# Editing a minibinder against a Pseudomonas PAAR domain-containing protein

A tyrosine, with its broad aromatic ring, sits on a strand of our target, a PAAR domain-containing protein from Pseudomonas. A 66-residue minibinder is modelled alongside that strand, reaching the loops and helices nearby.

Target sequence: MNAPPLPLYTNEVSPEFLCRLDDSPFTEEQLAGFDNEVMAIIHLQQAYTEEHRPYAIYRVATEGSQTRYGGVIQQAAAPLVFTLDNGQKVTAAQKGDYVVYADGGTAQIITGAGEGDNDLALVGSRLCNGDEIINTLQGSYLLVAREGVSMAEDFLPSIEGAETNE

Starting binder: RRARYRAIGPARFDRPSGTEVLLPLGKAVTADLSREDREDALVPAIEETDDGLEPRAVLLSELLDQ

A model of the two together, with the target as the first chain:
């Protein structure tokens, strides 16, 4: 055993994590120092986040993401690169990229964030063989779902369950 | 050329998917940014002045253009 496993991230987060997504980045002292024009902007932002509270997050899958049936994303082609905490750079995956299994077989990613979001693959994306991406190496780039905001039809669409379960 | 602002939180964008992206400036390299995202997104930042550091809410366009 030569290296520790890299940290792996999922979409599972605590209610506290969701609540903190909208925490002010400013201290109370800093807020007290802002003029009225800046405070008006901050209050409008707060009103938006209070009306549209987060209920879920989705993380972008990368090279090194694993799947439920034991596959790994080895070649990722999306136009987005992450620098991990250890300095390693990993590329985001997208619909159409392949997952590789231990036996050398492959399966293609067929769902993601949708065409309007570069078809980015996410934790939760499905593969053509029914497999699913279950984790990712990057934890900081988030797609946040908010109450009252409709999701696009091609955002992680359901593709297989209805026909077999009638 | 010295940067006027330093981001202290993520850039935030609404996406066609219906999600809001939280983009960690400095940890992710390049996503295409629409003109609307650049002109409407606010980023919490610190401004360096001759008198010290001051907290600001800055348009993403100003942060990227510095």

The structures and binding effects that follow may be plausible, but they are all predictions, with nothing measured. Each variant is compared with its parent, the best design so far.

## Arg15Ser

What happens when serine replaces arginine on the binder's second strand? The modelled interaction gets weaker, so the parent stays. Arg15 hydrogen-bonds to the backbone of target Gly116 and lies against Asp117, forming a salt bridge. Serine manages only a hydrogen bond to Asp117, suggesting that length and positive charge matter here.

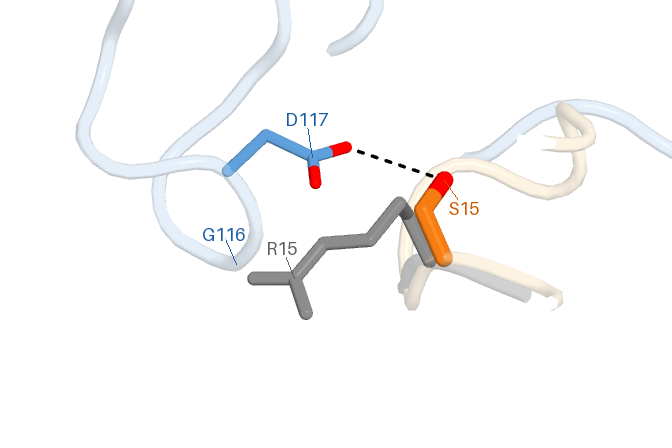
Arg15Ser near target Gly116 and Asp117, with the old side chain gray, the new one orange and target residues blue. Here and below, any dashes link polar atoms that lie close in one sampled model; the description keeps to bonds found in a majority of the models.

## Val29Ser

And serine in place of a loop valine? The calculation strongly favors it, and this variant becomes the parent. Val29 makes a backbone hydrogen bond with target Val81. Serine keeps it, adds another to Val81's backbone and nestles against that residue. Binder Ala28 also gains target Tyr141, and binder Asp32 gains target Pro79. A small hydroxyl probably suits this exposed backbone and helps the whole loop settle.

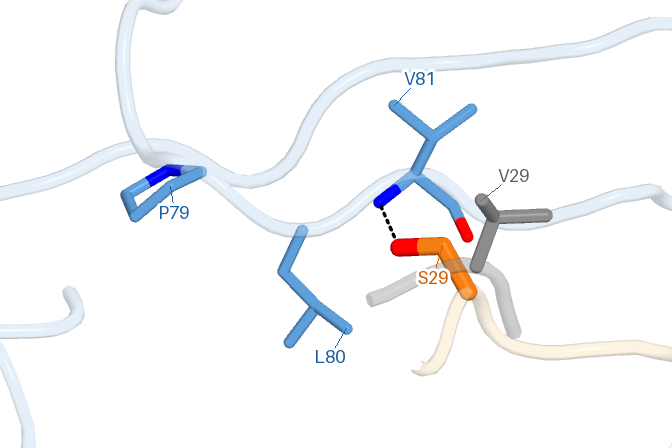
Val29Ser beside target Pro79, Leu80 and Val81.

## Asp14Arg

Does reversing a charge on the second strand help? The variant underperforms in silico and is dropped. Asp14 only grazes target Tyr48, whereas arginine rests against it. The contacts leave the decline unexplained.

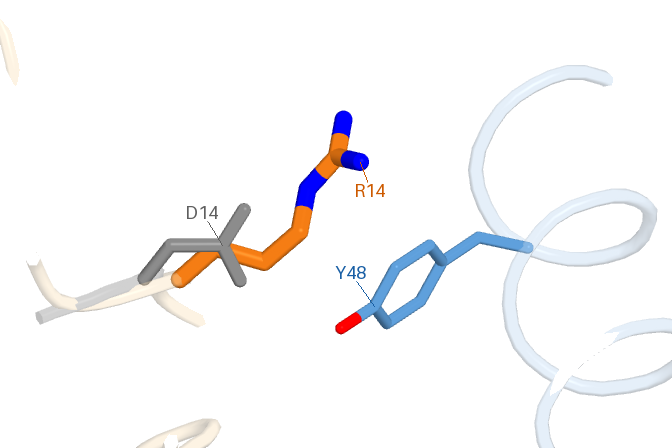
Asp14Arg beside target Tyr48.

## Leu22Val

What does a shorter side chain do on the third strand? The modelled interaction weakens, and the parent stands. Leu22 packs against target Leu142 and Val144. Valine keeps the backbone bond to Leu142, but packs only against Val144. Binder Pro24 and Ala28 also lose target Tyr141, and Ser29 loses its added hydrogen bond. Leucine's reach may help seat this stretch.

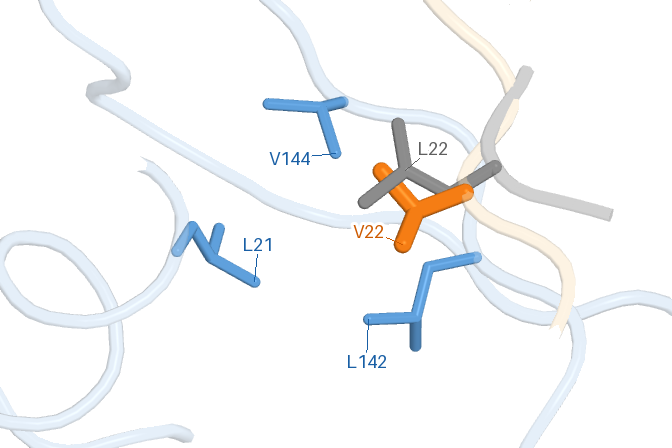
Leu22Val among target Leu21, Leu142 and Val144.

## Leu23Ile and Leu53Pro

How does isoleucine on the third strand fare with proline on the fifth? The pair is strongly disfavored by the calculation and is discarded. Either residue at 23 touches target Tyr141, neither at 53 has a steady target contact, and binder Ser29 stops packing against target Val81. Proline lacks a backbone NH and may disturb its strand, but neither edit is tested alone.

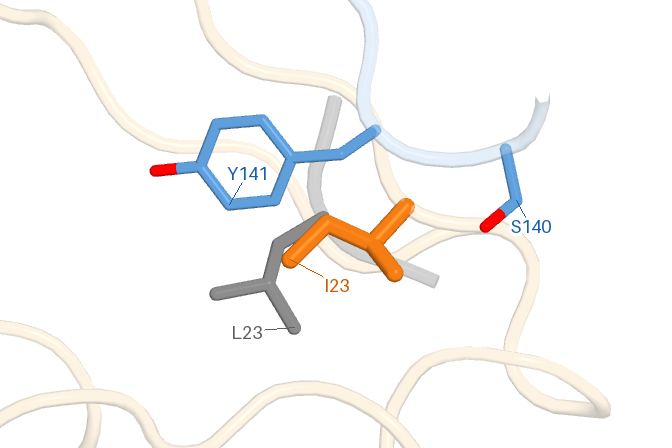
Leu23Ile beside target Ser140 and Tyr141.

## Asp14Glu and Pro24Ile

What if an acid lengthens while a loop proline becomes isoleucine? The variant underperforms in silico, leaving the parent in place. Glu14 has no steady contact. Ile24 trades proline's packing on target Tyr141 for Leu142 and gains a backbone bond to Ser140. The pose shifts: binder Phe13 reaches target Tyr141, but binder Arg12 loses its salt bridge to target Asp22, and binder Arg15 and Pro16 leave target Gly116. These losses may outweigh the gains.

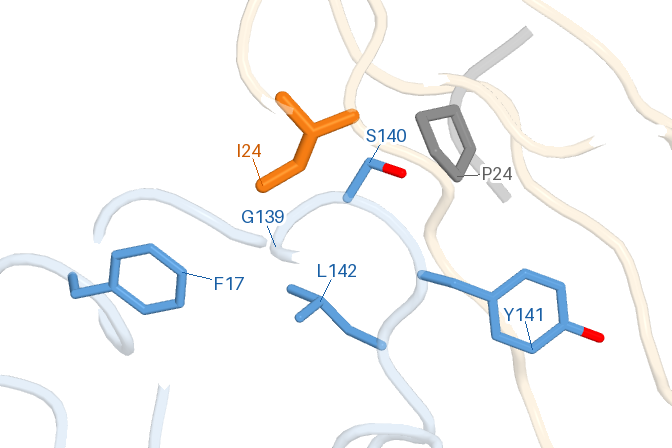
Pro24Ile near target Phe17, Gly139, Ser140, Tyr141 and Leu142.

## Gly18Tyr and Ser29Val

What about tyrosine for a third-strand glycine, with valine back at 29? The calculation heavily disfavors this, and the parent stays. No reliable pose emerges. The reversal removes serine's hydroxyl, already seen to help. Gly18 skims target Val144 and Val149 through Met151, so a ring might not fit, though its share of the loss is unknown.

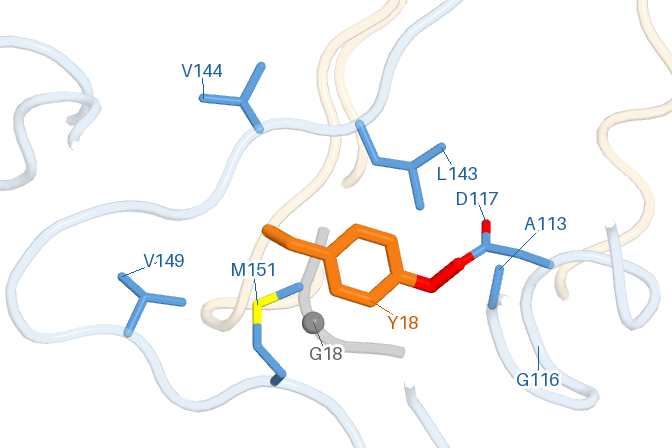
Gly18Tyr near target Gly116, Asp117, Leu143, Val144, Val149 and Met151.

## Pro16Asn and Glu20Phe

How do asparagine in a loop and phenylalanine on the third strand perform? They underperform badly in silico and are dropped. The complex cannot be placed with confidence. In the parent, Pro16 rests on target Gly116, while Glu20 pairs its backbone with target Val144 and its charge with Arg146. Losing either proline's rigidity or that salt bridge could be responsible.

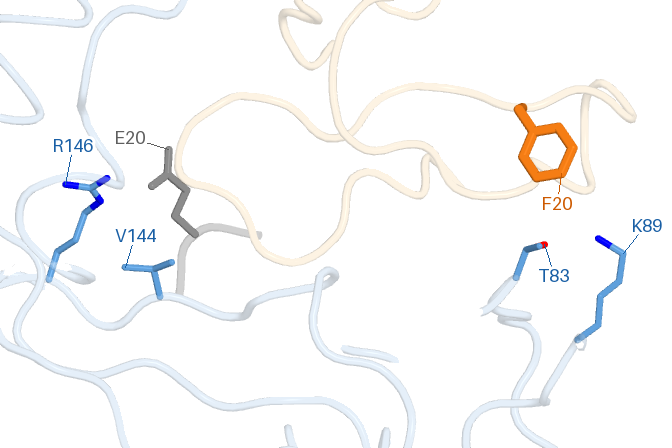
Glu20Phe, overlaid on the parent's pose, near target Thr83, Lys89, Val144 and Arg146.

## Thr19Met and Lys27Tyr

Do larger side chains in a strand and a loop pay off? The modelled interaction is about unchanged, so the parent remains. Met19 keeps threonine's contacts with target Leu143, Met151 and Phe155, exchanging Val144 for Tyr58 and Ala145. Tyr27 gives up lysine's salt bridge to target Asp85, but packs against Phe82 through Leu84, Ser140 and Tyr141, and hydrogen-bonds to Gln138 and Gly139. Gains and losses may cancel.

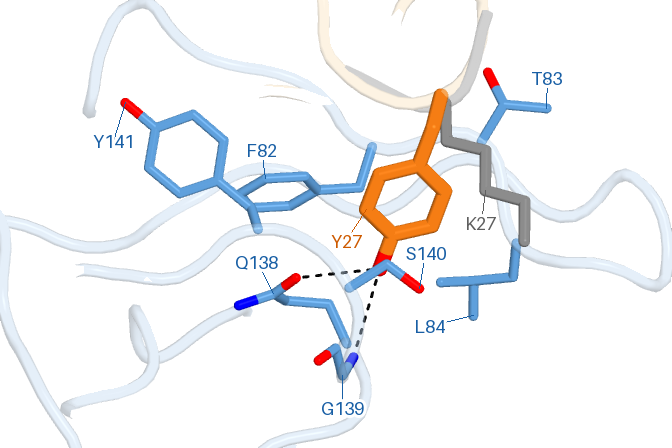
Lys27Tyr among target Phe82 through Leu84 and Gln138 through Tyr141.

## Ala45Leu

Does extra bulk matter on the fourth strand? The calculation is essentially indifferent, and alanine stays. Both residues merely brush target Phe26, so the added carbons apparently find little to cover.

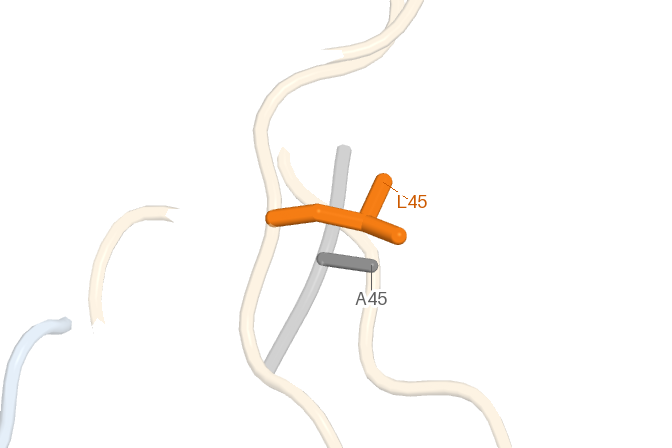
Ala45Leu, with no target residue close enough to draw.

## Glu20Ile and Pro55His

What follows from isoleucine on the third strand and histidine on the fifth? The modelled interaction gets much weaker, and neither edit is kept. There is no trustworthy pose. Glu20's salt bridge to target Arg146 is removed again, along with the proline that fits against target Phe26, Gln30 and Phe34. Both variants lacking Glu20 fare poorly, but each carries another edit.

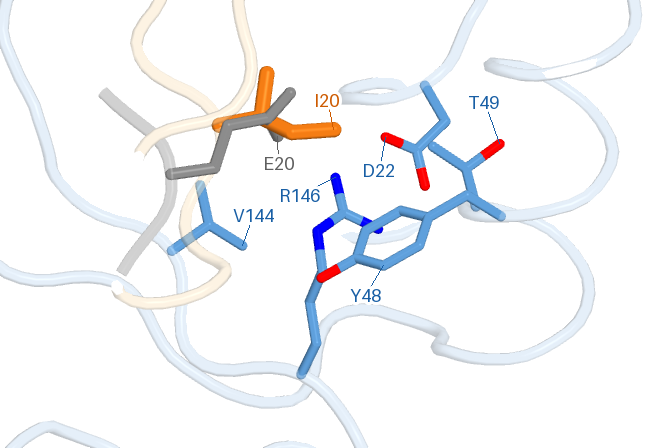
Glu20Ile near target Asp22, Tyr48, Thr49, Val144 and Arg146.

## Leu22Val and Ala57Ile

What happens when valine at 22 comes with isoleucine on the fifth strand? The pair outperforms the parent in silico, and both edits are carried forward. Val22 keeps its backbone bond to target Leu142 but loses leucine's packing. Ala57 hardly reaches target Phe34 and Val38, whereas isoleucine packs against Phe26, Val38 and Ile42. Since Leu22Val alone is disfavored on this same parent, filling that hydrophobic patch probably supplies the gain.

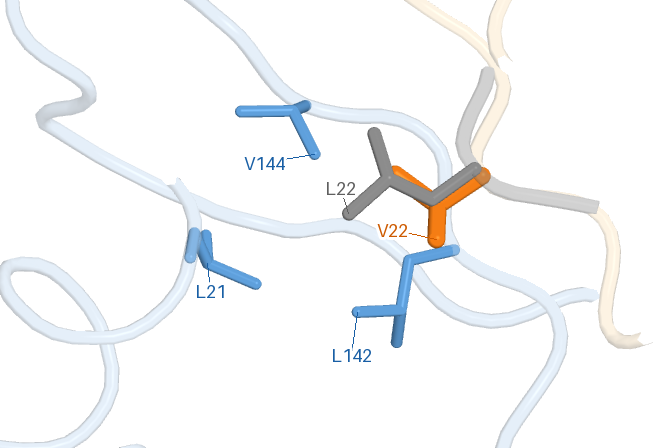
Leu22Val, in the paired variant, among target Leu21, Leu142 and Val144.

## Ile46Leu

Does branching matter on the fourth strand? In silico the variant roughly ties with the parent, which is retained. Either isomer only skims target Gln30, consistent with a peripheral position.

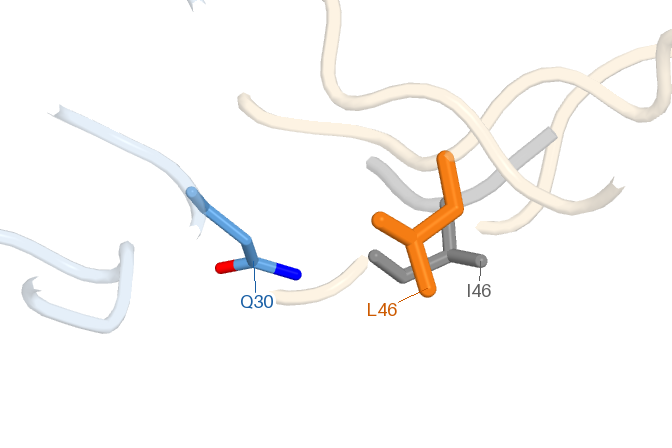
Ile46Leu beside target Gln30.

## Ala28Leu

How does leucine fare in place of a loop alanine? It is disfavored by the calculation, so alanine remains. Both touch target Phe82 and Tyr141. Binder Ser17 and Val22 regain packing on target Phe155 and Val144, respectively, but binder Pro24 loses Tyr141. Leucine may crowd the space around that ring.

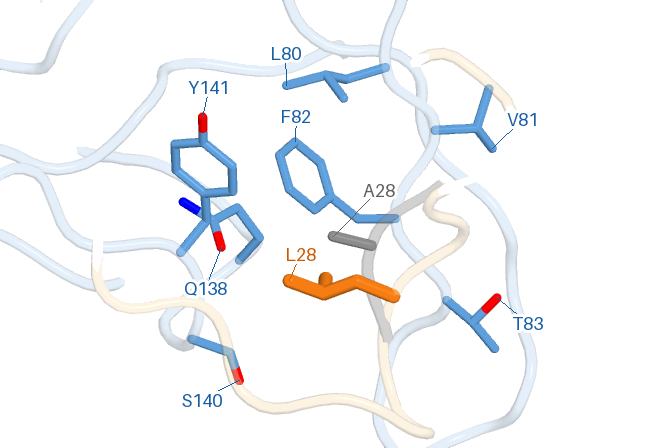
Ala28Leu near target Leu80 through Thr83, Gln138, Ser140 and Tyr141.

## Ala28Leu and Asp32Glu

And the same leucine with a longer acid in that loop? The modelled interaction becomes far weaker, and the parent holds. Leu28 keeps target Phe82 but loses Tyr141, as does binder Pro24. Glu32 meets target Leu80 and Val81, where aspartate meets Pro79, and binder Ser29 loses its packing and added bond to Val81. The drop exceeds that of leucine alone, suggesting that glutamate further unsettles the loop.

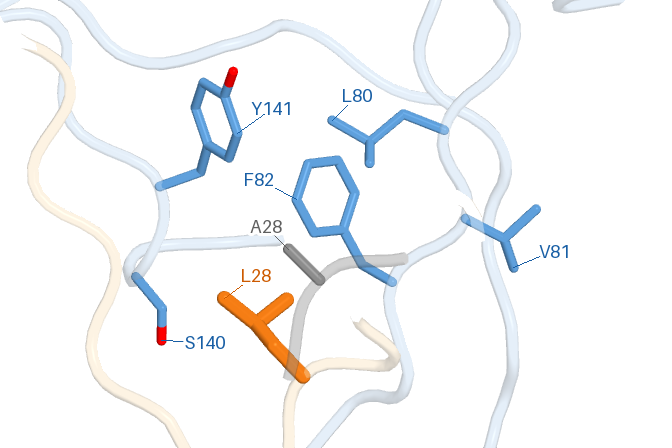
Ala28Leu, in the paired variant, near target Leu80, Val81, Phe82, Ser140 and Tyr141.

## Arg15Val

What does valine do in place of the second-strand arginine? The calculation strongly disfavors it, and arginine stays. No dependable pose is found. Valine's side chain can neither hydrogen-bond to target Gly116 nor pair with Asp117. Together with the serine result, this points to a need for a long, positive side chain.

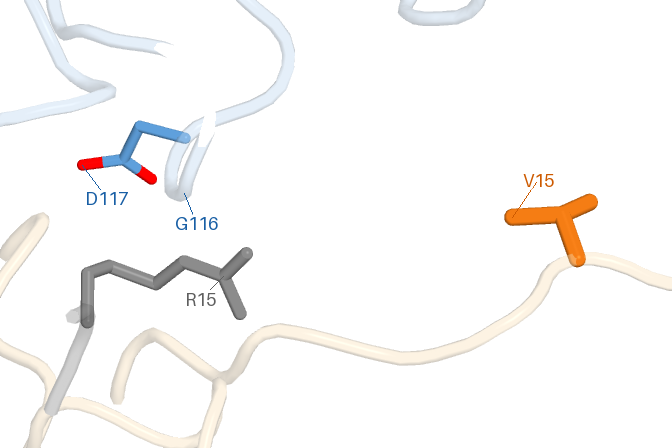
Arg15Val, overlaid on the parent's pose, near target Gly116 and Asp117.

## The resulting design

The overall best carries Leu22Val, Val29Ser and Ala57Ile. It far outperforms the starting binder in silico, with a confidently predicted interface.

Its sequence: RRARYRAIGPARFDRPSGTEVVLPLGKASTADLSREDREDALVPAIEETDDGLEPRIVLLSELLDQ

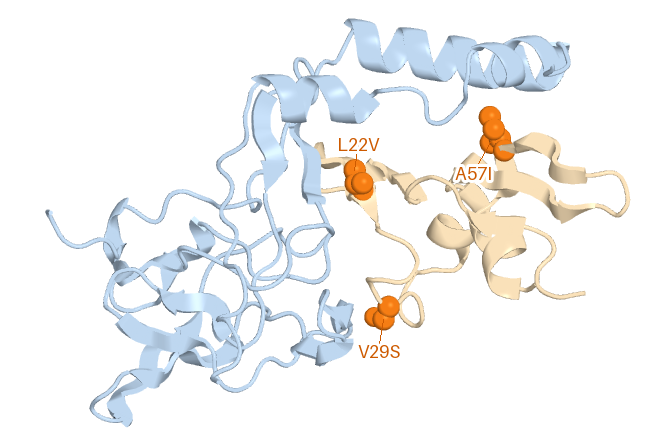
The whole complex, with the target pale blue, the binder pale orange and side chains that differ from the start as orange spheres.

## What does this target want from a binder?

The predictions favor a strand whose backbone, at binder positions 20 and 22, pairs with target Val144 and Leu142, with nonpolar residues at 21, 23 and 24 covering target Tyr141. They favor arginine at binder 15 for target Gly116 and Asp117, and probably glutamate at 20 for target Arg146.

In the binder's loop, they favor small residues: alanine at 28 against target Phe82 and Tyr141, and serine at 29 bonding to target Val81's backbone. Hydrophobic bulk appears useful at 57, where isoleucine joins Pro55 around target Phe26. At 22, leucine is preferred when tested alone, although the best design carries valine.

The calculations argue against shortening Arg15, enlarging Ala28 or putting arginine at 14 and, less certainly, against lengthening Asp32 or replacing the binder's glycine at 18 and prolines at 16, 24 and 55. Additional contacts alone do not ensure stronger predicted binding.